Q: What chemical problem does this site on bacterial shikimate kinase pose for a 79-residue minibinder?

The target sequence is: MKRDKISVVGFMGSGKTTIGLLLANFLNYFFYDLDEYIEKKEGKSIKDIFADYGEEHFRNLESFYLKELIEKHNKIVISTGGGIIKREINRKLLKEKTFVVFLDGSFEVFMNRLEGTEEKDKRPLMSLGKDELYNLWISRKPLYEEVATLKINVDSKTPYQIVREILDFYGKM

The starting binder is: MRVYLIEPLPDGRFRLRRGYTDEDARKLAAKSSDPSHRRYVEILFKASEDIAIEQGDEESAARIREMYDRYREYLRRLQ

Folding the sequences together gives this model.
């Protein structure tokens, strides 16, 4: 019996929202963007939460609301923030309770995608220089791999190709 | 959010959901009071159109574009 909760993880710029929305559409599942869910529940942007209360507070909220979504719902797709895998409790919850899709790819592709979007201005960590972002990407990659049920390389693939690979694997489980 | 716009076929292709109607576009617009929700609907419609084009299904691509245009029209009428 396959899990009916799908989480999409990956570094910023990996396409989690687009892929998550398509997955939810094909499966007739509800879609949640965890970062937006947090913002709505707290009445503050993530940027303001970081500025007013610090990263540790945001990570507490992130863990709390991830657990809430997983426990309260079935047949859902959750697009997660890039830092979701920092906490062991989140990694265990994702791995044990969801089918985890890791959207992997090259750092250069991710940076190019972010350069042309307004998403760059919304994320607190986008104030980091490219060298710091690269180090962040390197440090996070093993943690994404740790939780992944399925790792998909997104370089040179269309959203359709990516989603088809995911659905093919998901349907065989 | 839940938008059931396209569905898988047994042969591994995708198609526009049968029976997706003008009423479905109106209902989606009525639920799109939130700007982020509106942005995600746009992403989904555009991606679905691109899928239909990739499959060579110009009829479905045109239908998806038409449904998105109706969604936008209903959204404007709610403002």
């Amino acid at each position: 019996m396959k899990r009916d909760k799908i989480s999409v993880v990956g570094f910023m710029g990996s396409g989690k929202t687009t892929i998550g929305l398509l997955l939810a559409n094909f499966l007739n599942y509800f879609f949640y963007d965890l970062d937006e869910y947090i913002e709505k529940k707290e009445g503050k942007s993530i940027k303001d939460i970081f500025a007013d209360y610090g990263e540790e507070h945001f990570r507490n909220l992130e863990s709390f609301y991830l657990k809430e979504l997983i426990e309260k719902h079935n047949k859902i797709v959750i697009s997660t923030g890039g830092g979701i895998i920092k906490r062991e409790i989140n990694r265990k919850l994702l791995k044990e309770k969801t089918f985890v899709v890791f959207l992997d790819g090259s750092f250069e592709v991710f940076m190019n995608r972010l350069e042309g979007t307004e998403e760059k201005d919304k994320r607190p960590l986008m104030s980091l220089g490219k060298d710091e972002l690269y180090n962040l990407w390197i440090s996070r990659k093993p943690l994404y791999e740790e939780v992944a049920t399925l790792k998909i390389n997104v370089d040179s693939k269309t959203p359709y190709q990516i989603v088809r690979e995911i659905l093919d694997f998901y349907g065989k489980m | 959010m839940r938008v059931y716009l396209i569905e898988p076929l047994p042969d591994g292709r995708f198609r526009l959901r049968r029976g997706y109607t003008d009423e479905d576009a109106r209902k989606l617009a009525a639920k799109s009071s939130d700007p982020s929700h509106r942005r995600y609907v746009e992403i989904l419609f555009k991606a679905s159109e691109d899928i239909a084009i990739e499959q060579g299904d110009e009829e479905s691509a045109a239908r998806i574009r038409e449904m998105y245009d109706r969604y936008r029209e209903y959204l404007r009428r709610l403002q």

A: The binder has to cover an oily patch while satisfying the polar groups around it. Target L21, L22, F26 and Y160 offer hydrophobic surface on helices, while target N25, E36, K40 and the strand backbone at F31 call for hydrogen bonds or complementary charges. Every structure and binding effect described here is computed, not measured.

Q: Each variant is compared with its parent, the best design so far. Would you keep or drop S36N with L44Q?

A: Drop it; predicted binding suffers. In the parent's second helix, S36 hydrogen-bonds to target E36, and L44 rests against target L21 and N25. The variant cannot be placed reliably on the target, so its contacts are unknown and neither substitution can be singled out.

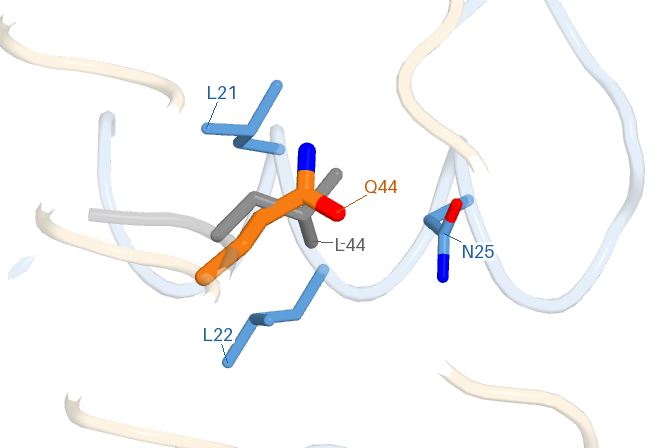
L44Q is shown with the old side chain in gray, the new one in orange, and target L21, L22 and N25 in blue. Dashes in these pictures mark polar contacts in a single prediction; the text goes by what most predictions agree on, which may be fewer bonds.

Q: True or false: Y40R with Q55E strengthens binding.

A: False; modelled binding weakens. Binder Y40 lies against target T17, L21 and E36, hydrogen-bonding to the last. Arginine meets target L21 and F31 and forms a salt bridge with E36, while binder R39 gains one with target D33. Farther along the helix, E55 loses the hydrogen bond that Q55 makes to target Y160. The new charge pairs apparently do not make up for the losses.

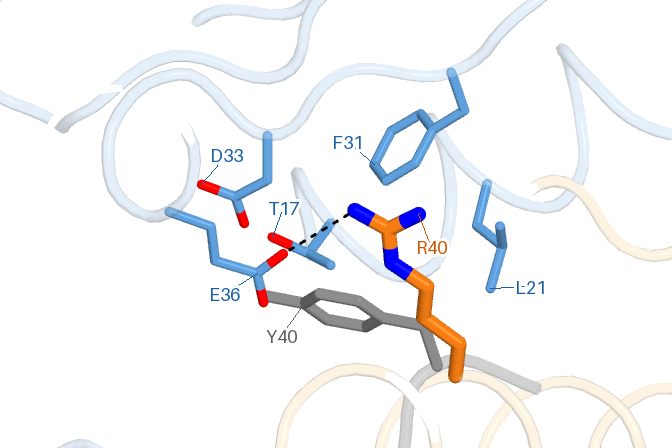
Y40R is shown with target T17, L21, F31, D33 and E36.

Q: Does G12Q with Y40I gain or lose affinity?

A: It loses predicted affinity. Isoleucine retains only target L21, and the hydrogen bonds from binder positions 36 and 40 to target E36 disappear. Binder position 12 goes from grazing target Y160 to touching target K40. Losing the polar contacts may matter, but the substitutions are not separated.

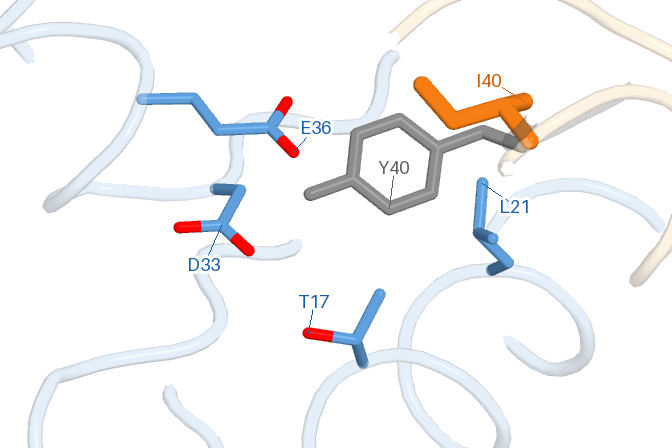
Y40I is shown with target T17, L21, D33 and E36.

Q: Would you keep or drop F14L?

A: Either way; computed binding hardly shifts, so the parent stays. From the binder's second strand, leucine covers target F26 and Y160 as phenylalanine does, and binder P8 gains contact with F26. This suggests that a nonaromatic hydrophobic side chain suffices.

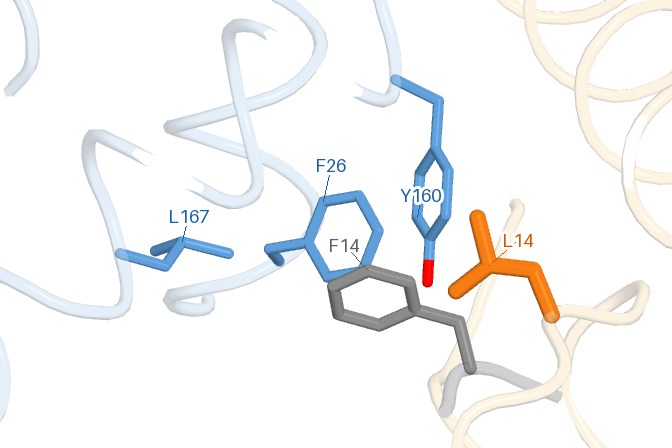
F14L is shown with target F26, Y160 and L167.

Q: True or false: M1Y with R13E strengthens binding.

A: False; predicted binding is essentially unchanged, and neither is retained. Binder residue 1 still pairs with target F31 backbone to backbone, which needs no particular side chain. The tyrosine adds a hydrogen bond to target K40, binder V3's backbone adds one to target N25, and the previously unengaged position 13 brushes target R164, all without evident benefit.

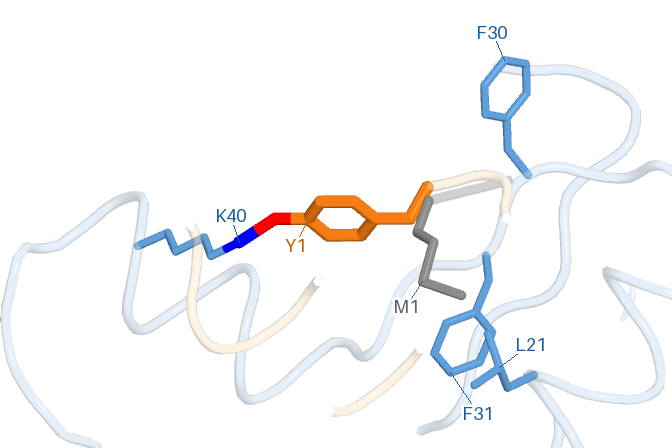
M1Y is shown with target L21, F30, F31 and K40.

Q: Does Y40H gain or lose affinity relative to the parent?

A: It gains predicted affinity and becomes the parent. Histidine keeps the contact with target L21 and the hydrogen bond to target E36, and trades target T17 for F31. The smaller polar ring may fit better between oily and acidic neighbours, even though binder S36 loses its own bond to E36.

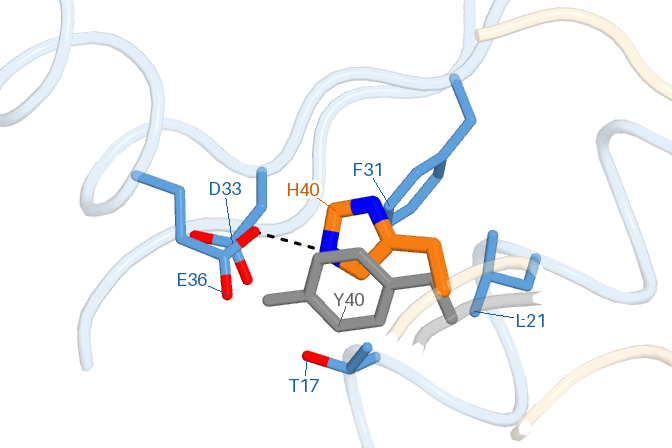
Y40H is shown with target T17, L21, F31, D33 and E36.

Q: Would you keep or drop H40R?

A: Drop it; binding is expected to suffer. Arginine still reaches target L21 and F31 and replaces the hydrogen bond to target E36 with a salt bridge, but binder R39 loses its bridge to that glutamate. The adjacent arginines may be competing for it.

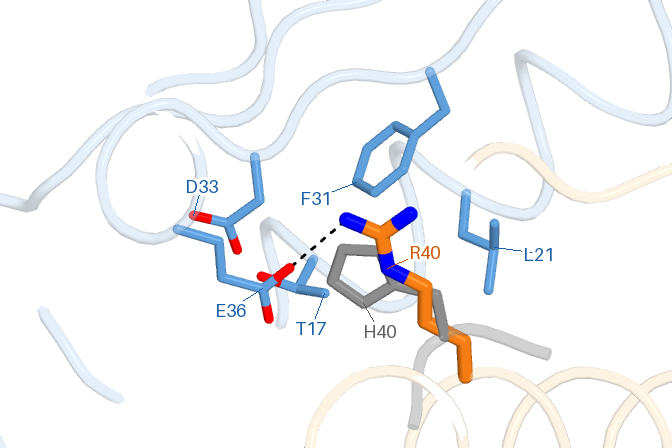
H40R is shown with target T17, L21, F31, D33 and E36.

Q: True or false: Y4Q with E58P strengthens binding.

A: True; modelled binding improves, and both carry forward. In the binder's opening loop, Y4 leans on target N25 and N28, whereas glutamine keeps only N28. Position 58, in the binder's third helix, has no lasting target contact before or after. The contacts do not explain this gain.

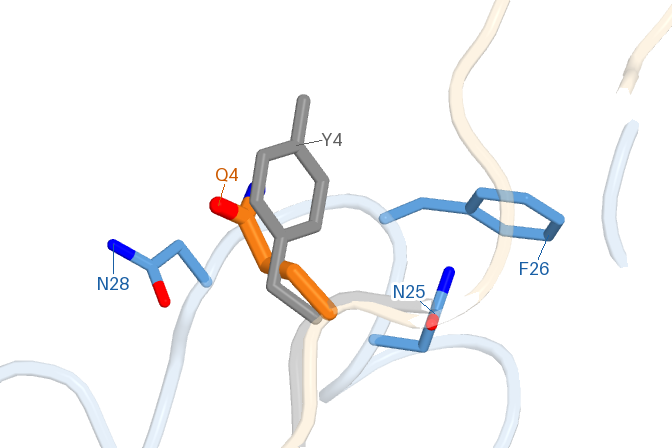
Y4Q is shown with target N25, F26 and N28.

Q: Does A47W gain or lose affinity?

A: It loses computed affinity. The alanine, in the binder's second helix, sits against target L22, and tryptophan also reaches target T18 and P159. However, binder G12 loses its backbone hydrogen bond to target Y160, and binder S36 parts from target E36. The bulky ring plausibly pushes other parts of the interface apart.

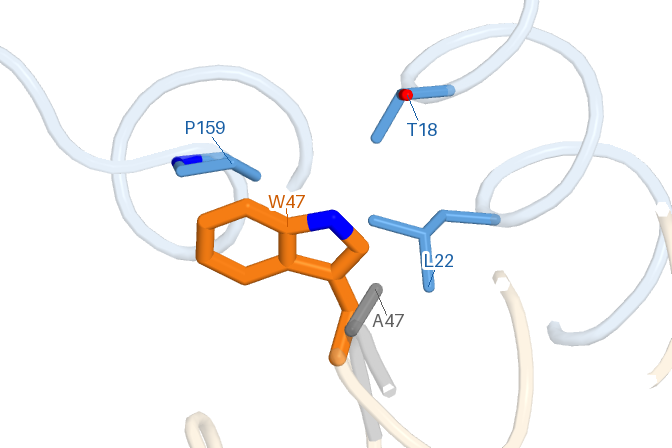
A47W is shown with target T18, L22 and P159.

Q: Would you keep or drop R2A with E54V?

A: Drop it; predicted binding suffers greatly. Binder R2 lies along target N28, Y29 and F30, a region alanine only skims. Binder E54 hydrogen-bonds to target T158 and touches target Y160, while valine holds neither. Binder Q4 gains a hydrogen bond to the target's N25 backbone, apparently too little to compensate. Either substitution could dominate the loss.

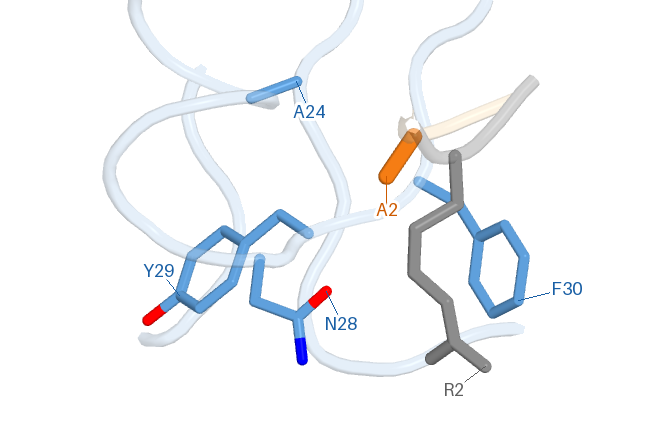
R2A is shown with target A24, N28, Y29 and F30.

Q: True or false: R39Y strengthens binding.

A: False; computed binding is about the same, so R39 stays. The arginine forms salt bridges with target E36 and E119 but sits near the positive target K122. Tyrosine hydrogen-bonds to E119 instead, so lost attraction and relieved repulsion may cancel.

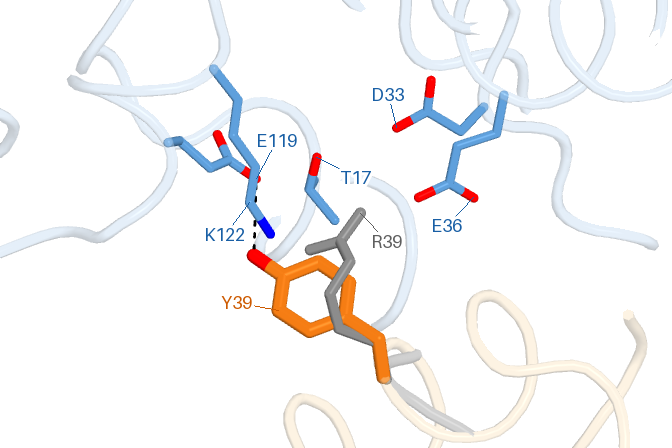
R39Y is shown with target T17, D33, E36, E119 and K122.

Q: Does I6L gain or lose affinity?

A: Neither is predicted, and the parent stands. In the binder's first strand, both isomers touch target F26 and hydrogen-bond through the backbone to target N25. An added contact between binder M1 and target L21 makes no evident difference.

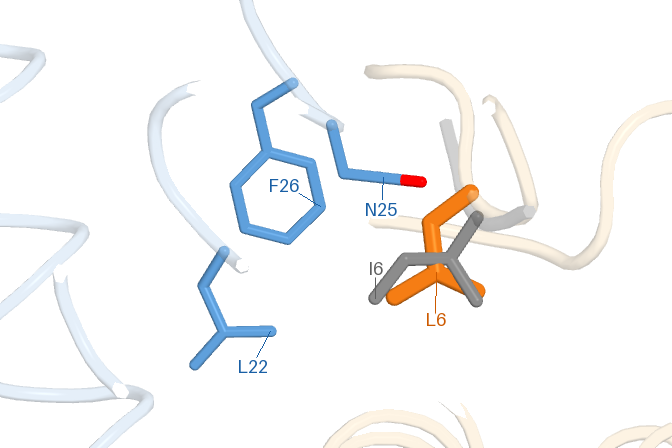
I6L is shown with target L22, N25 and F26.

Q: Would you keep or drop P8Q with H37V?

A: Keep it; modelled binding improves, making this the parent. Binder P8 grazes target F26, and glutamine makes similarly faint contact with target F26 and R164. Binder position 37 has no stable target contact as histidine or valine. An effect on the binder's own fold is possible, but the contacts leave the gain unexplained.

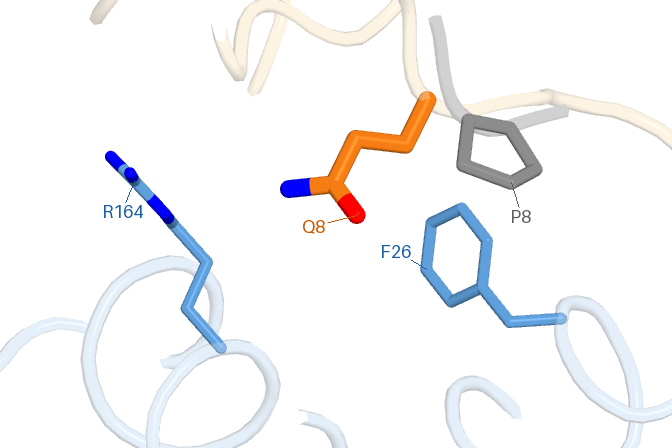
P8Q is shown with target F26 and R164.

Q: True or false: V3L with R13L strengthens binding.

A: False; predicted binding gets weaker. Binder position 3 only brushes target N25 either way, and position 13 loses a marginal contact with target Y160. Such small changes offer no clear explanation.

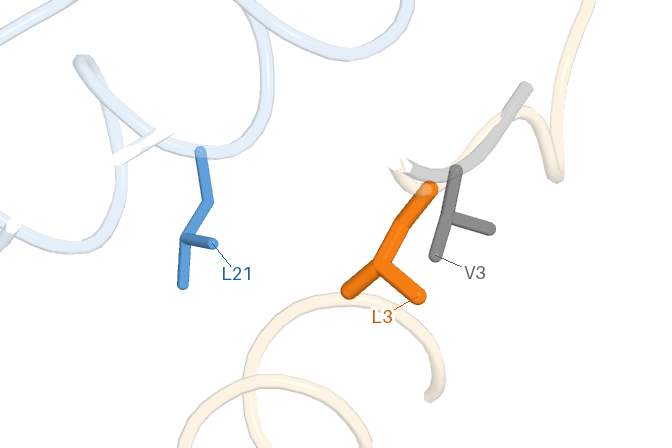
V3L is shown with target L21.

Q: Does L5E with Q55F gain or lose affinity?

A: It loses a great deal of predicted affinity. Binder position 5 gives up its backbone hydrogen bond to target N25. Phenylalanine at 55 still touches target Y160 but cannot hydrogen-bond to it as glutamine does. Binder I6 also leaves target F26, binder G12 loses its bond to Y160, and binder Q4 swaps packing for a hydrogen bond at target N28. This suggests a wider shift, attributable to neither substitution alone.

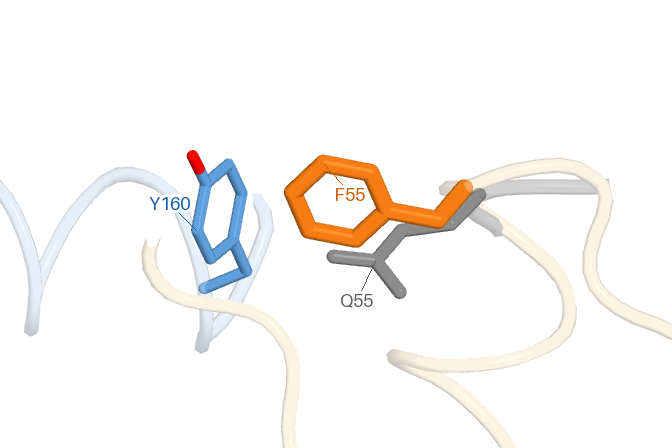
Q55F is shown with target Y160.

Q: Would you keep or drop A47V?

A: Keep it; computed binding improves. Valine preserves alanine's contact with target L22 and adds target T18 and P159, although binder L44 lets go of L22. Tryptophan reaches the same residues, but valine does so without costing binder G12 its hydrogen bond. The space seems to accept only a modest increase in size.

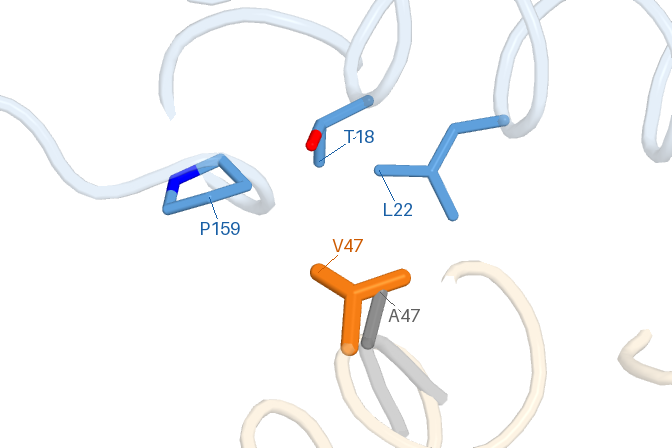
A47V is shown with target T18, L22 and P159.

Q: Which design is best overall?

A: The one carrying Y4Q, P8Q, H37V, Y40H, A47V and E58P. Its predicted binding is far better than the starting binder's, and its interface is modelled with confidence.

Its sequence is: MRVQLIEQLPDGRFRLRRGYTDEDARKLAAKSSDPSVRRHVEILFKVSEDIAIEQGDPESAARIREMYDRYREYLRRLQ

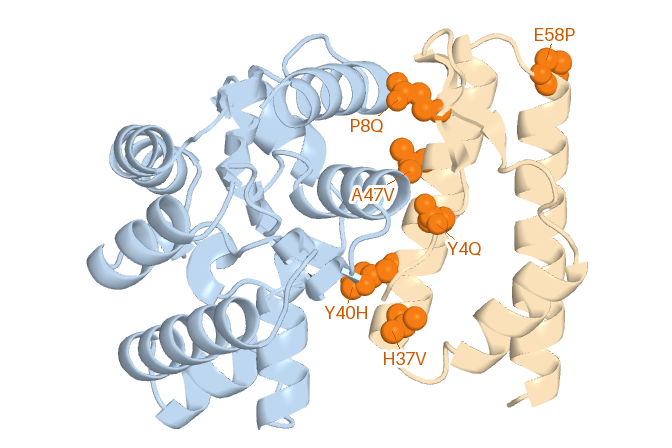
The final complex is shown with the target in pale blue, the binder in pale orange, and side chains that differ from the start as orange spheres.

Q: What does this target want from a binder?

A: The predictions favor a hydrophobic helix face, here binder I43, L44, V47 and I51, covering target T18, L21, L22, P159 and Y160. The clearest lessons come from single substitutions: a small branched side chain at binder position 47, and a compact polar ring at 40 that touches target L21 and F31 while hydrogen-bonding to E36.

Around that core, the favored design makes backbone hydrogen bonds from binder M1 to target F31, from binder L5 and I6 to target N25, and from binder G12 to target Y160 and R164. Hydrophobic side chains at binder positions 6 and 14 cover target F26, with leucine tolerated at either, and position 39 accepts arginine or tyrosine. Binder R2, L5, L44, E54 and Q55 look worth preserving, though that evidence comes from paired substitutions.

The predictions argue against tryptophan at 47, arginine at 40 beside binder R39 and, more tentatively, oily replacements for the polar side chains facing target T158 and Y160. They favor added contact when it leaves the rest of the interface well seated.